Reading a minibinder's interface with a MORN repeat protein

We start with a 68-residue minibinder that lays its helix across the strands of a MORN repeat variant from Streptomyces.

Target: MTSPKRIDIDDPEVDMDGGGNLSYKGEPFTGEVAEYAGDSLISLDEYADGVLHGKSQEWHLNGTLSSAGRAKHGHPVGTWKQWHPNGSIASERVFAAAGRTMLSDRAWDENGNLTREWQRNTD

Starting design: MRRRRFLRVINEFEYDGKTVTVYEDGTVEVSDGSSITLDDMPDYYLDAKNPAFSFMLERHVAKLLRRR

In silico complex, binder last:
């Protein structure tokens, strides 16, 4: 079994159109797409058939995780978290499994104080 | 709805059935009338029509702007 292919978004053979469709050597890409700032990994996203699908991660320049979640066919699903550069939780958003509805949204300042809380009314 | 008079459009594309216009200051306009500013994201602002769309669009535009 081969590992998923990983490519650098800045590879000259990578093309990403305005709509987010990603190809590698002229073909829709399936695998991991990494982005660097200098030597620092700042983004790592899974794609299927040219579209964001699977895990999505981003990092602050200081190396701490800044964002993590999953996408399905280009849409967010499940819980997405974001963190302040000091490592404390900055936000938590929950999306429906179908990926087109946000179910809840919470945010915190760098000291851990809740600054925003919202939940979608069911019914 | 009028375009910003003094800002240059740096990208315009279709995303999930809508036309998206990106300006040089990071402002994003969508054909459904909503407006998103990358400097304020993510904030408490929720697009009542489609918050999941707005969330992913912000992320996508940020990647496009970094690649220039």

Along the binder's helix, Phe55 and Met56 rest on the target's Pro76 and Trp80, while Arg59, Lys63, Arg66 and Arg67 pair with acidic target side chains. Every structure here, and every verdict on binding, is computed rather than measured. Each variant is compared with the best design so far, which we call the template.

The thing to know about P42Q, F55I and M56Y together is that they weaken the predicted interaction. The binder's Pro42 only grazes the target, whereas Phe55 and Met56 cover a hydrophobic patch. Disturbed packing is plausible, but the variant has no reliable pose, and we cannot blame any single edit.

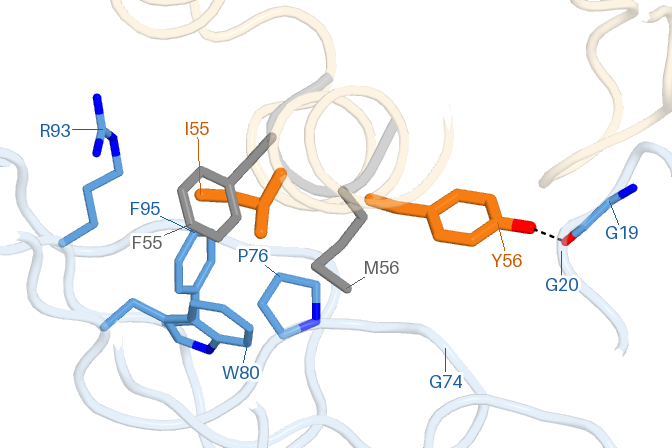
M56Y and F55I, with old side chains gray, new ones orange and target residues blue, including Pro76, Trp80 and Phe95. Dashes in these pictures mark polar contacts in a single prediction; the text counts only contacts that most of the models share.

A quick pass on D40N: it seems neutral for predicted binding. Neither aspartate nor asparagine holds a steady target contact from this binder loop, so the charge appears unimportant in this pose.

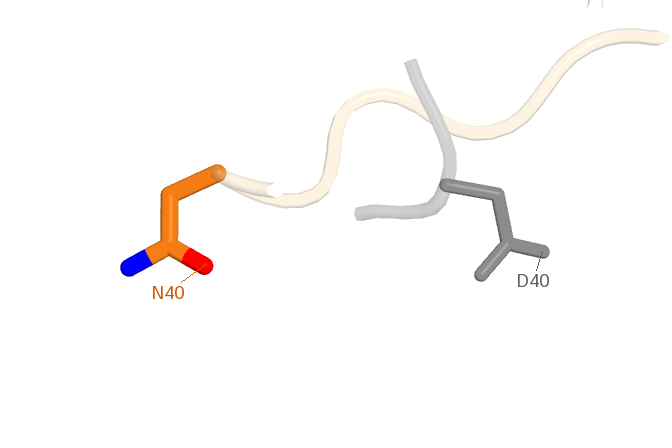
D40N, with the old binder laid onto the new pose.

The predicted affinity with E14M roughly equals the template's. Glutamate and methionine alike merely brush the target's Gly19 from a binder strand, probably leaving their chemistry little to act on.

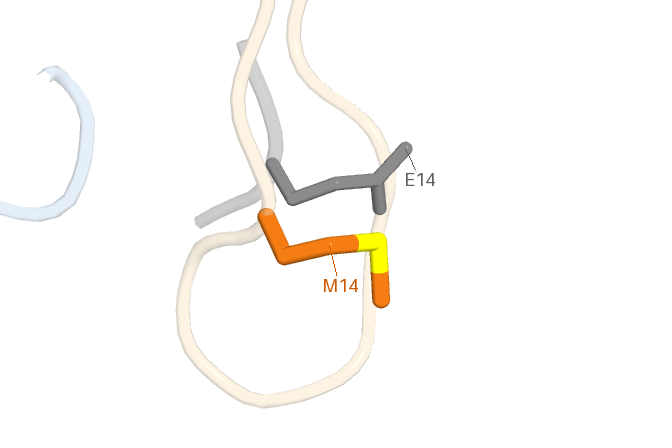
E14M, with no target residue close enough to draw.

What to know about L46V is that it leaves the modelled interaction much the same. This loop leucine lies against the target's Met102, Arg116 and Trp118. The shorter valine keeps only Arg116, suggesting that the other contacts are dispensable.

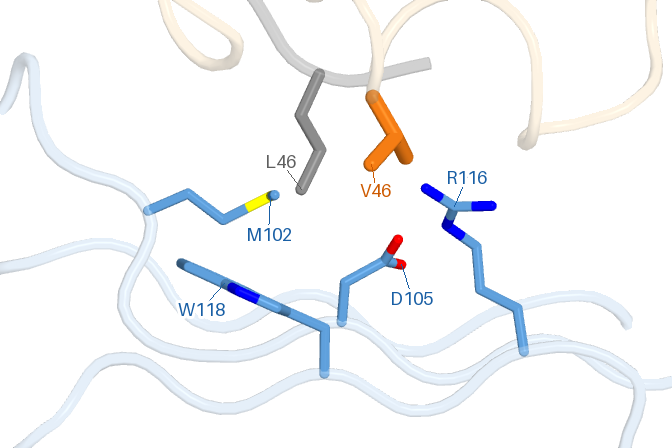
L46V beside target Met102, Arg116 and Trp118.

A quick look at L46F: it seems to help predicted binding greatly. The ring leaves leucine's partners for the target's His75 and Arg100, whose flat groups can suit an aromatic neighbour. The pose shifts too: binder Leu38 replaces Phe13 against target Gly18, and binder Asp39 makes a backbone hydrogen bond with target Gly19. The gain may come from this whole rearrangement, and the variant becomes our template.

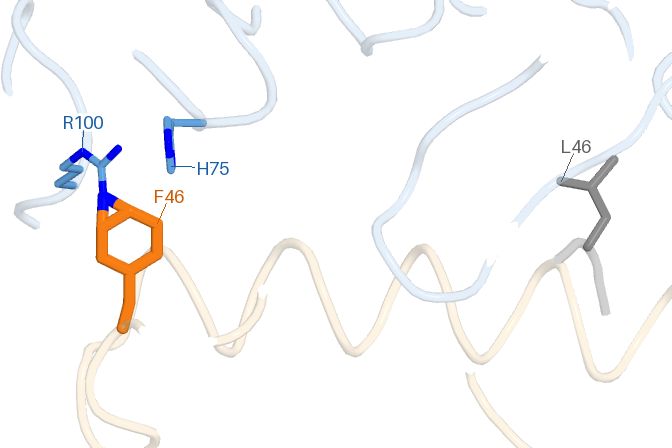
L46F beside target His75 and Arg100, with the old binder laid onto the new pose.

The expected affinity with F53Y trails the template's. The binder's Phe53 has no steady partner, while tyrosine reaches the target's His75 and Arg100. Binder Met41 also gains contacts, but Leu38 and Ala52 lose some, and those losses may outweigh the additions.

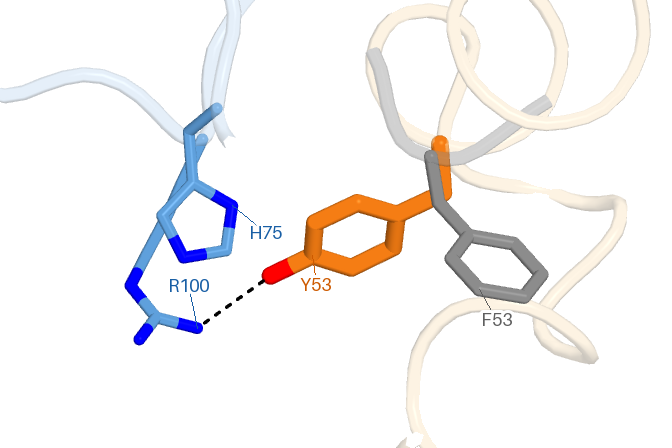
F53Y near target His75 and Arg100.

The point about N50G, F55W and R59M together is that they greatly weaken the predicted interaction. In the template, Asn50 hydrogen-bonds to the backbone of target Arg100, Phe55 occupies the hydrophobic patch, and Arg59 forms salt bridges with target Asp45 and Glu58. Methionine cannot replace that charge, but without a dependable pose or separate edits, the cause stays open.

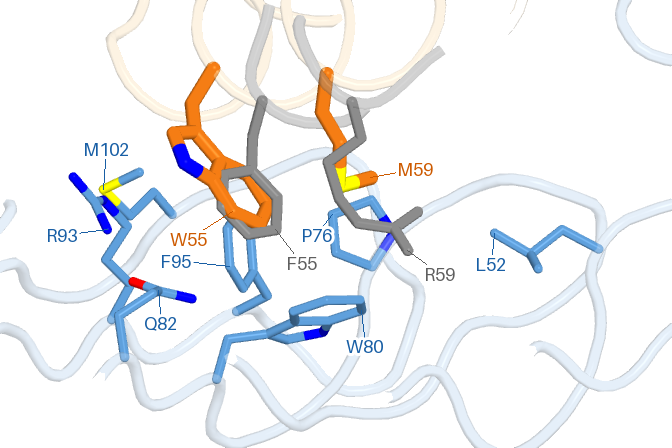
F55W and R59M among target residues including Pro76, Trp80 and Phe95.

Briefly, R66K: it seems to hurt predicted binding badly. Arginine bridges the target's Glu35 and Glu58, whereas lysine just skims its Ile42. The charge is unchanged, so arginine's reach and broad hydrogen-bonding tip probably matter.

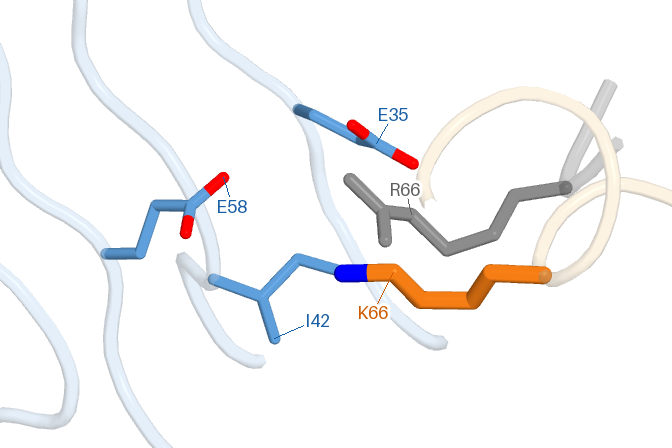
R66K with target Glu35, Ile42 and Glu58.

The computed affinity with D40N, now on the Phe46 template, falls far below that template's. Removing a negative charge near the target's Asp17 sounds attractive, but asparagine finds no steady partner. The pose shifts, and binder Leu38, Asp39 and Asn50 lose contacts while Phe13 and Asp16 recover their starting ones. An edit that was neutral earlier apparently undoes part of the newer arrangement.

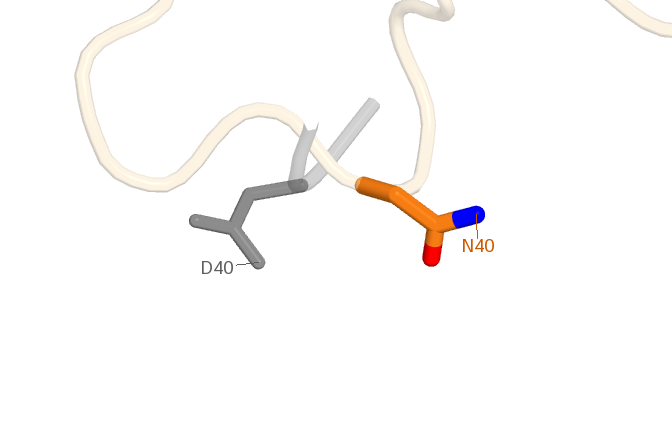
D40N in the Phe46 design, with the old binder laid onto the new pose.

The thing to know about F55H is that it weakens the modelled interaction. Phenylalanine touches the target's Pro76, Trp80, Gln82, Arg93 and Phe95. The smaller, polar histidine keeps Trp80 and hydrogen-bonds to Arg93, which seems too little to repay the lost packing.

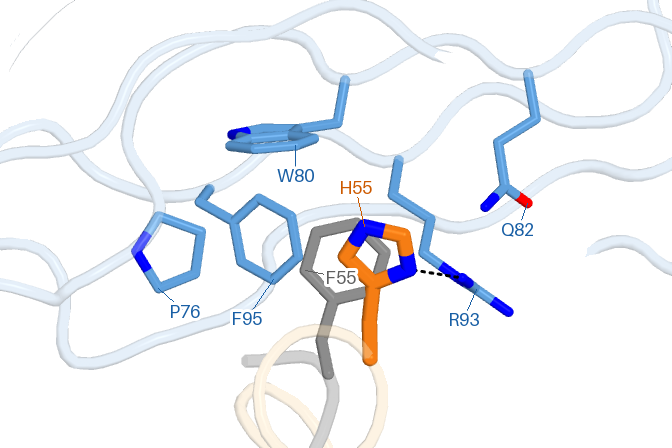
F55H amid target Pro76, Trp80, Gln82, Arg93 and Phe95.

A quick pass on F55L, R59A and R67I together: predicted binding suffers heavily. They remove the aromatic ring, the charge facing target Asp45 and Glu58, and the charge facing target Asp10. Any of these could matter, and no trustworthy pose emerges to tell us more.

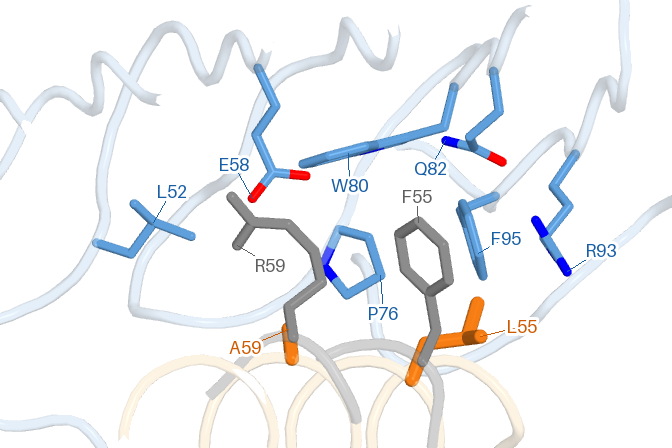
F55L and R59A laid onto the earlier pose, near target Glu58, Trp80 and Phe95.

The predicted affinity with F55Y falls short of the template's. Tyrosine keeps most of the packing and hydrogen-bonds to the target's Gln82, but loses its Pro76. Histidine loses that contact too, hinting that this patch prefers a plain nonpolar ring.

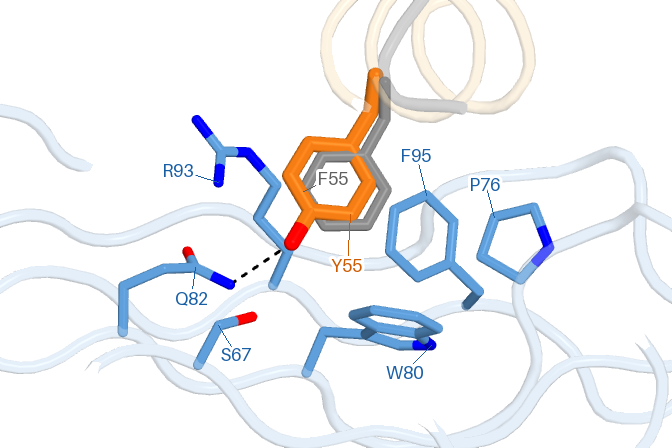
F55Y with target residues including Pro76, Trp80 and Gln82.

What to know about A52W is that it lowers predicted binding. This loop alanine sits against the target's Pro76, Phe95 and Arg100. Tryptophan trades Arg100 for His75, and its bulk may be awkward here.

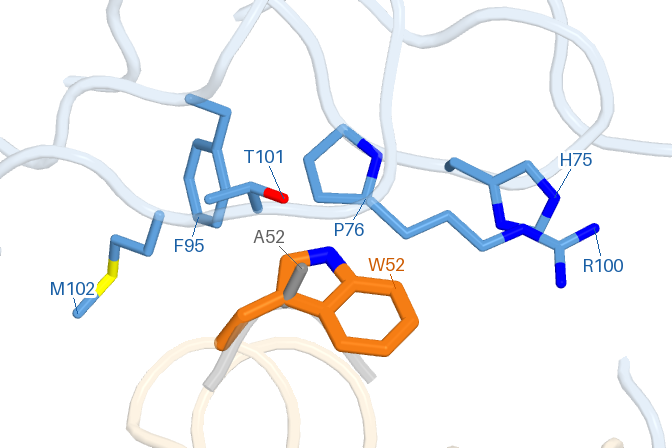
A52W near target His75, Pro76, Phe95 and Arg100.

A quick look at A52M: it seems to hurt computed binding. Methionine keeps alanine's partners and adds target His75, although binder Leu38 leaves target Gly18. The local contacts don't explain the decline, but both replacements suggest a preference for something small.

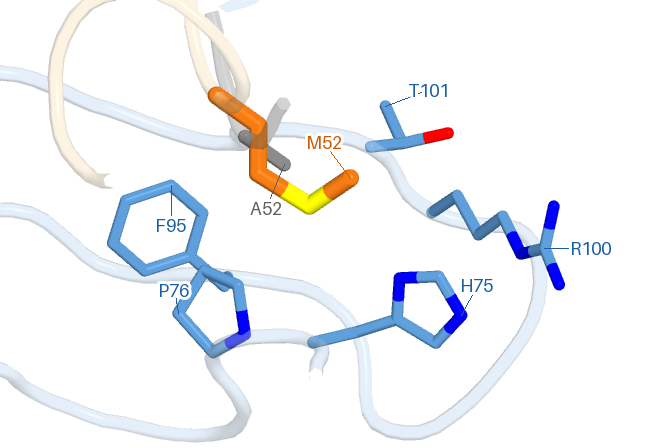
A52M near target His75, Pro76, Phe95 and Arg100.

The expected affinity with K63N trails the template's. Lysine forms salt bridges with the target's Glu35 and Asp45 and a hydrogen bond with its Ser43. Asparagine only grazes target Glu58, presumably lacking the length and charge this acidic cluster calls for.

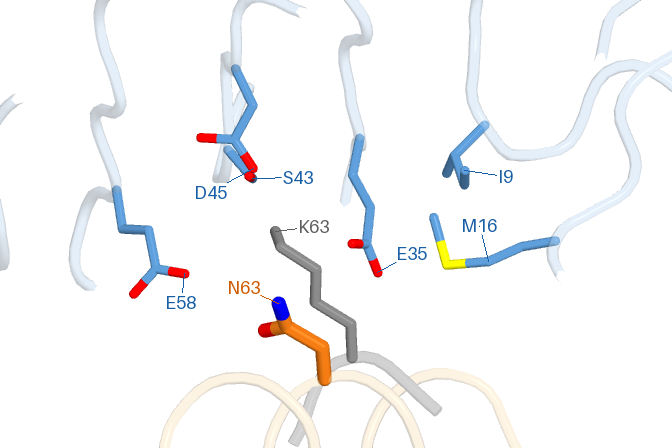
K63N with target residues including Glu35, Ser43, Asp45 and Glu58.

The point about D40N, F53Y and H60L together is that they strengthen the predicted interaction. Binder Asn40 now hydrogen-bonds to target Asp17, replacing a like-charge encounter, and makes a backbone hydrogen bond with target Asn21. Binder Tyr53 hydrogen-bonds to target His75. Leucine at position 60 settles on target Gly19, giving up histidine's contacts with Met16, Asp17 and Gly18.

D40N and F53Y each fare worse alone on this template, so context seems to matter, but H60L is never tested alone and we cannot divide the credit. All three edits carry forward.

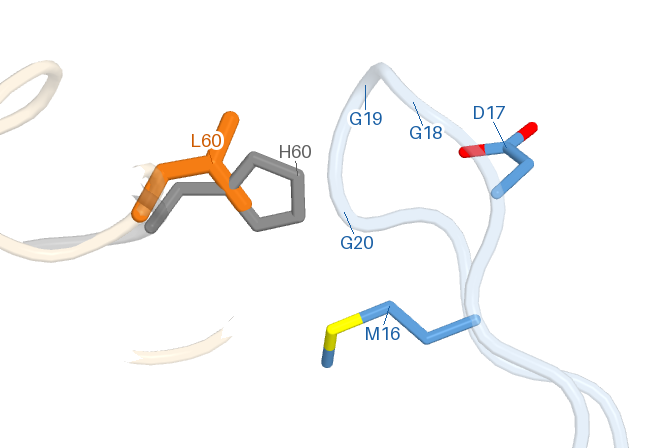
H60L beside the target stretch from Met16 to Gly20.

Briefly, Y44E: it seems to help predicted binding. This loop tyrosine lies against the target's His75 and Arg100, hydrogen-bonding to the former. Glutamate instead forms a salt bridge with Arg100, while binder Pro42 moves against target His75 and other loop contacts reshuffle. Charge pairing plausibly drives the gain, and the edit joins the template.

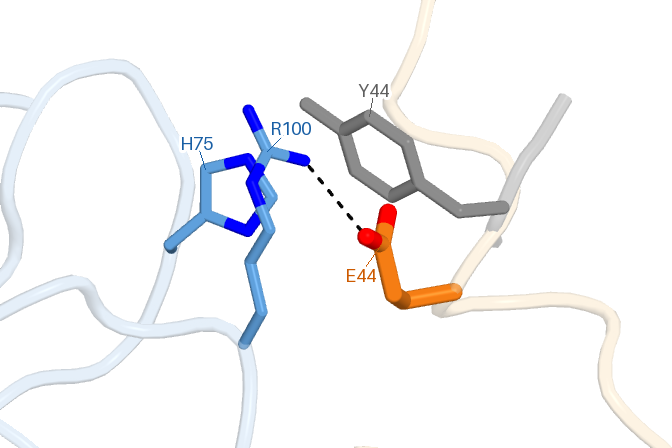
Y44E with target His75 and Arg100.

The computed affinity with L60V is below the template's. Leucine rests on the target's Gly19, which valine scarcely reaches, and binder Asn40 loses its bond to target Asn21. A longer side chain may be needed to meet this glycine-rich surface.

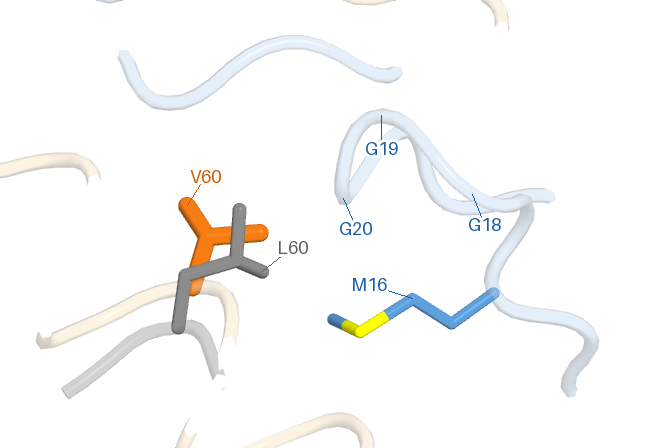
L60V near target Met16, Gly18, Gly19 and Gly20.

The best design overall therefore carries D40N, Y44E, L46F, F53Y and H60L. It is predicted to bind far better than the start, with a confidently modelled interface.

Final design: MRRRRFLRVINEFEYDGKTVTVYEDGTVEVSDGSSITLDNMPDEYFDAKNPAYSFMLERLVAKLLRRR

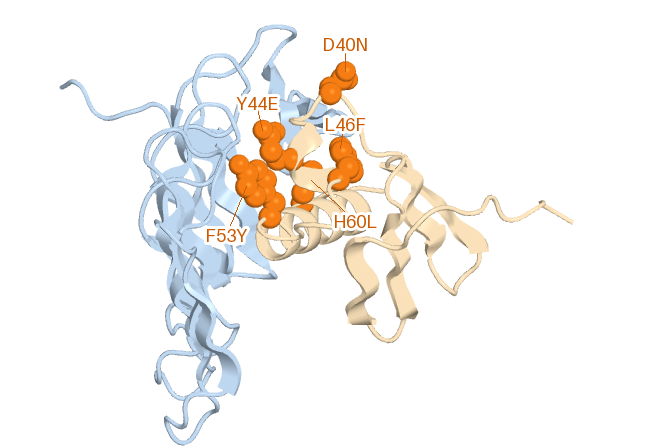
The final complex, with the target pale blue, the binder pale orange and side chains that differ from the start as orange spheres.

So what does this target want? The predictions favor a binder helix with phenylalanine at 55, beside Met56, on the patch around target Pro76 and Trp80. They favor long, positive side chains facing the target's acids, most clearly Lys63 and Arg66; Arg59 and Arg67 fit that pattern but change only in combined edits. At binder position 60, leucine does better than valine.

In the binder's loop, the predictions favor phenylalanine at 46, a small residue at 52 and glutamate at 44 facing target Arg100. Asn40 and Tyr53 supply hydrogen bonds, but are favored only as a set with Leu60. The things to avoid are polar rings at 55, bulk at 52, shortening the helix's charged side chains, and assuming that an edit will behave the same way once its surroundings change.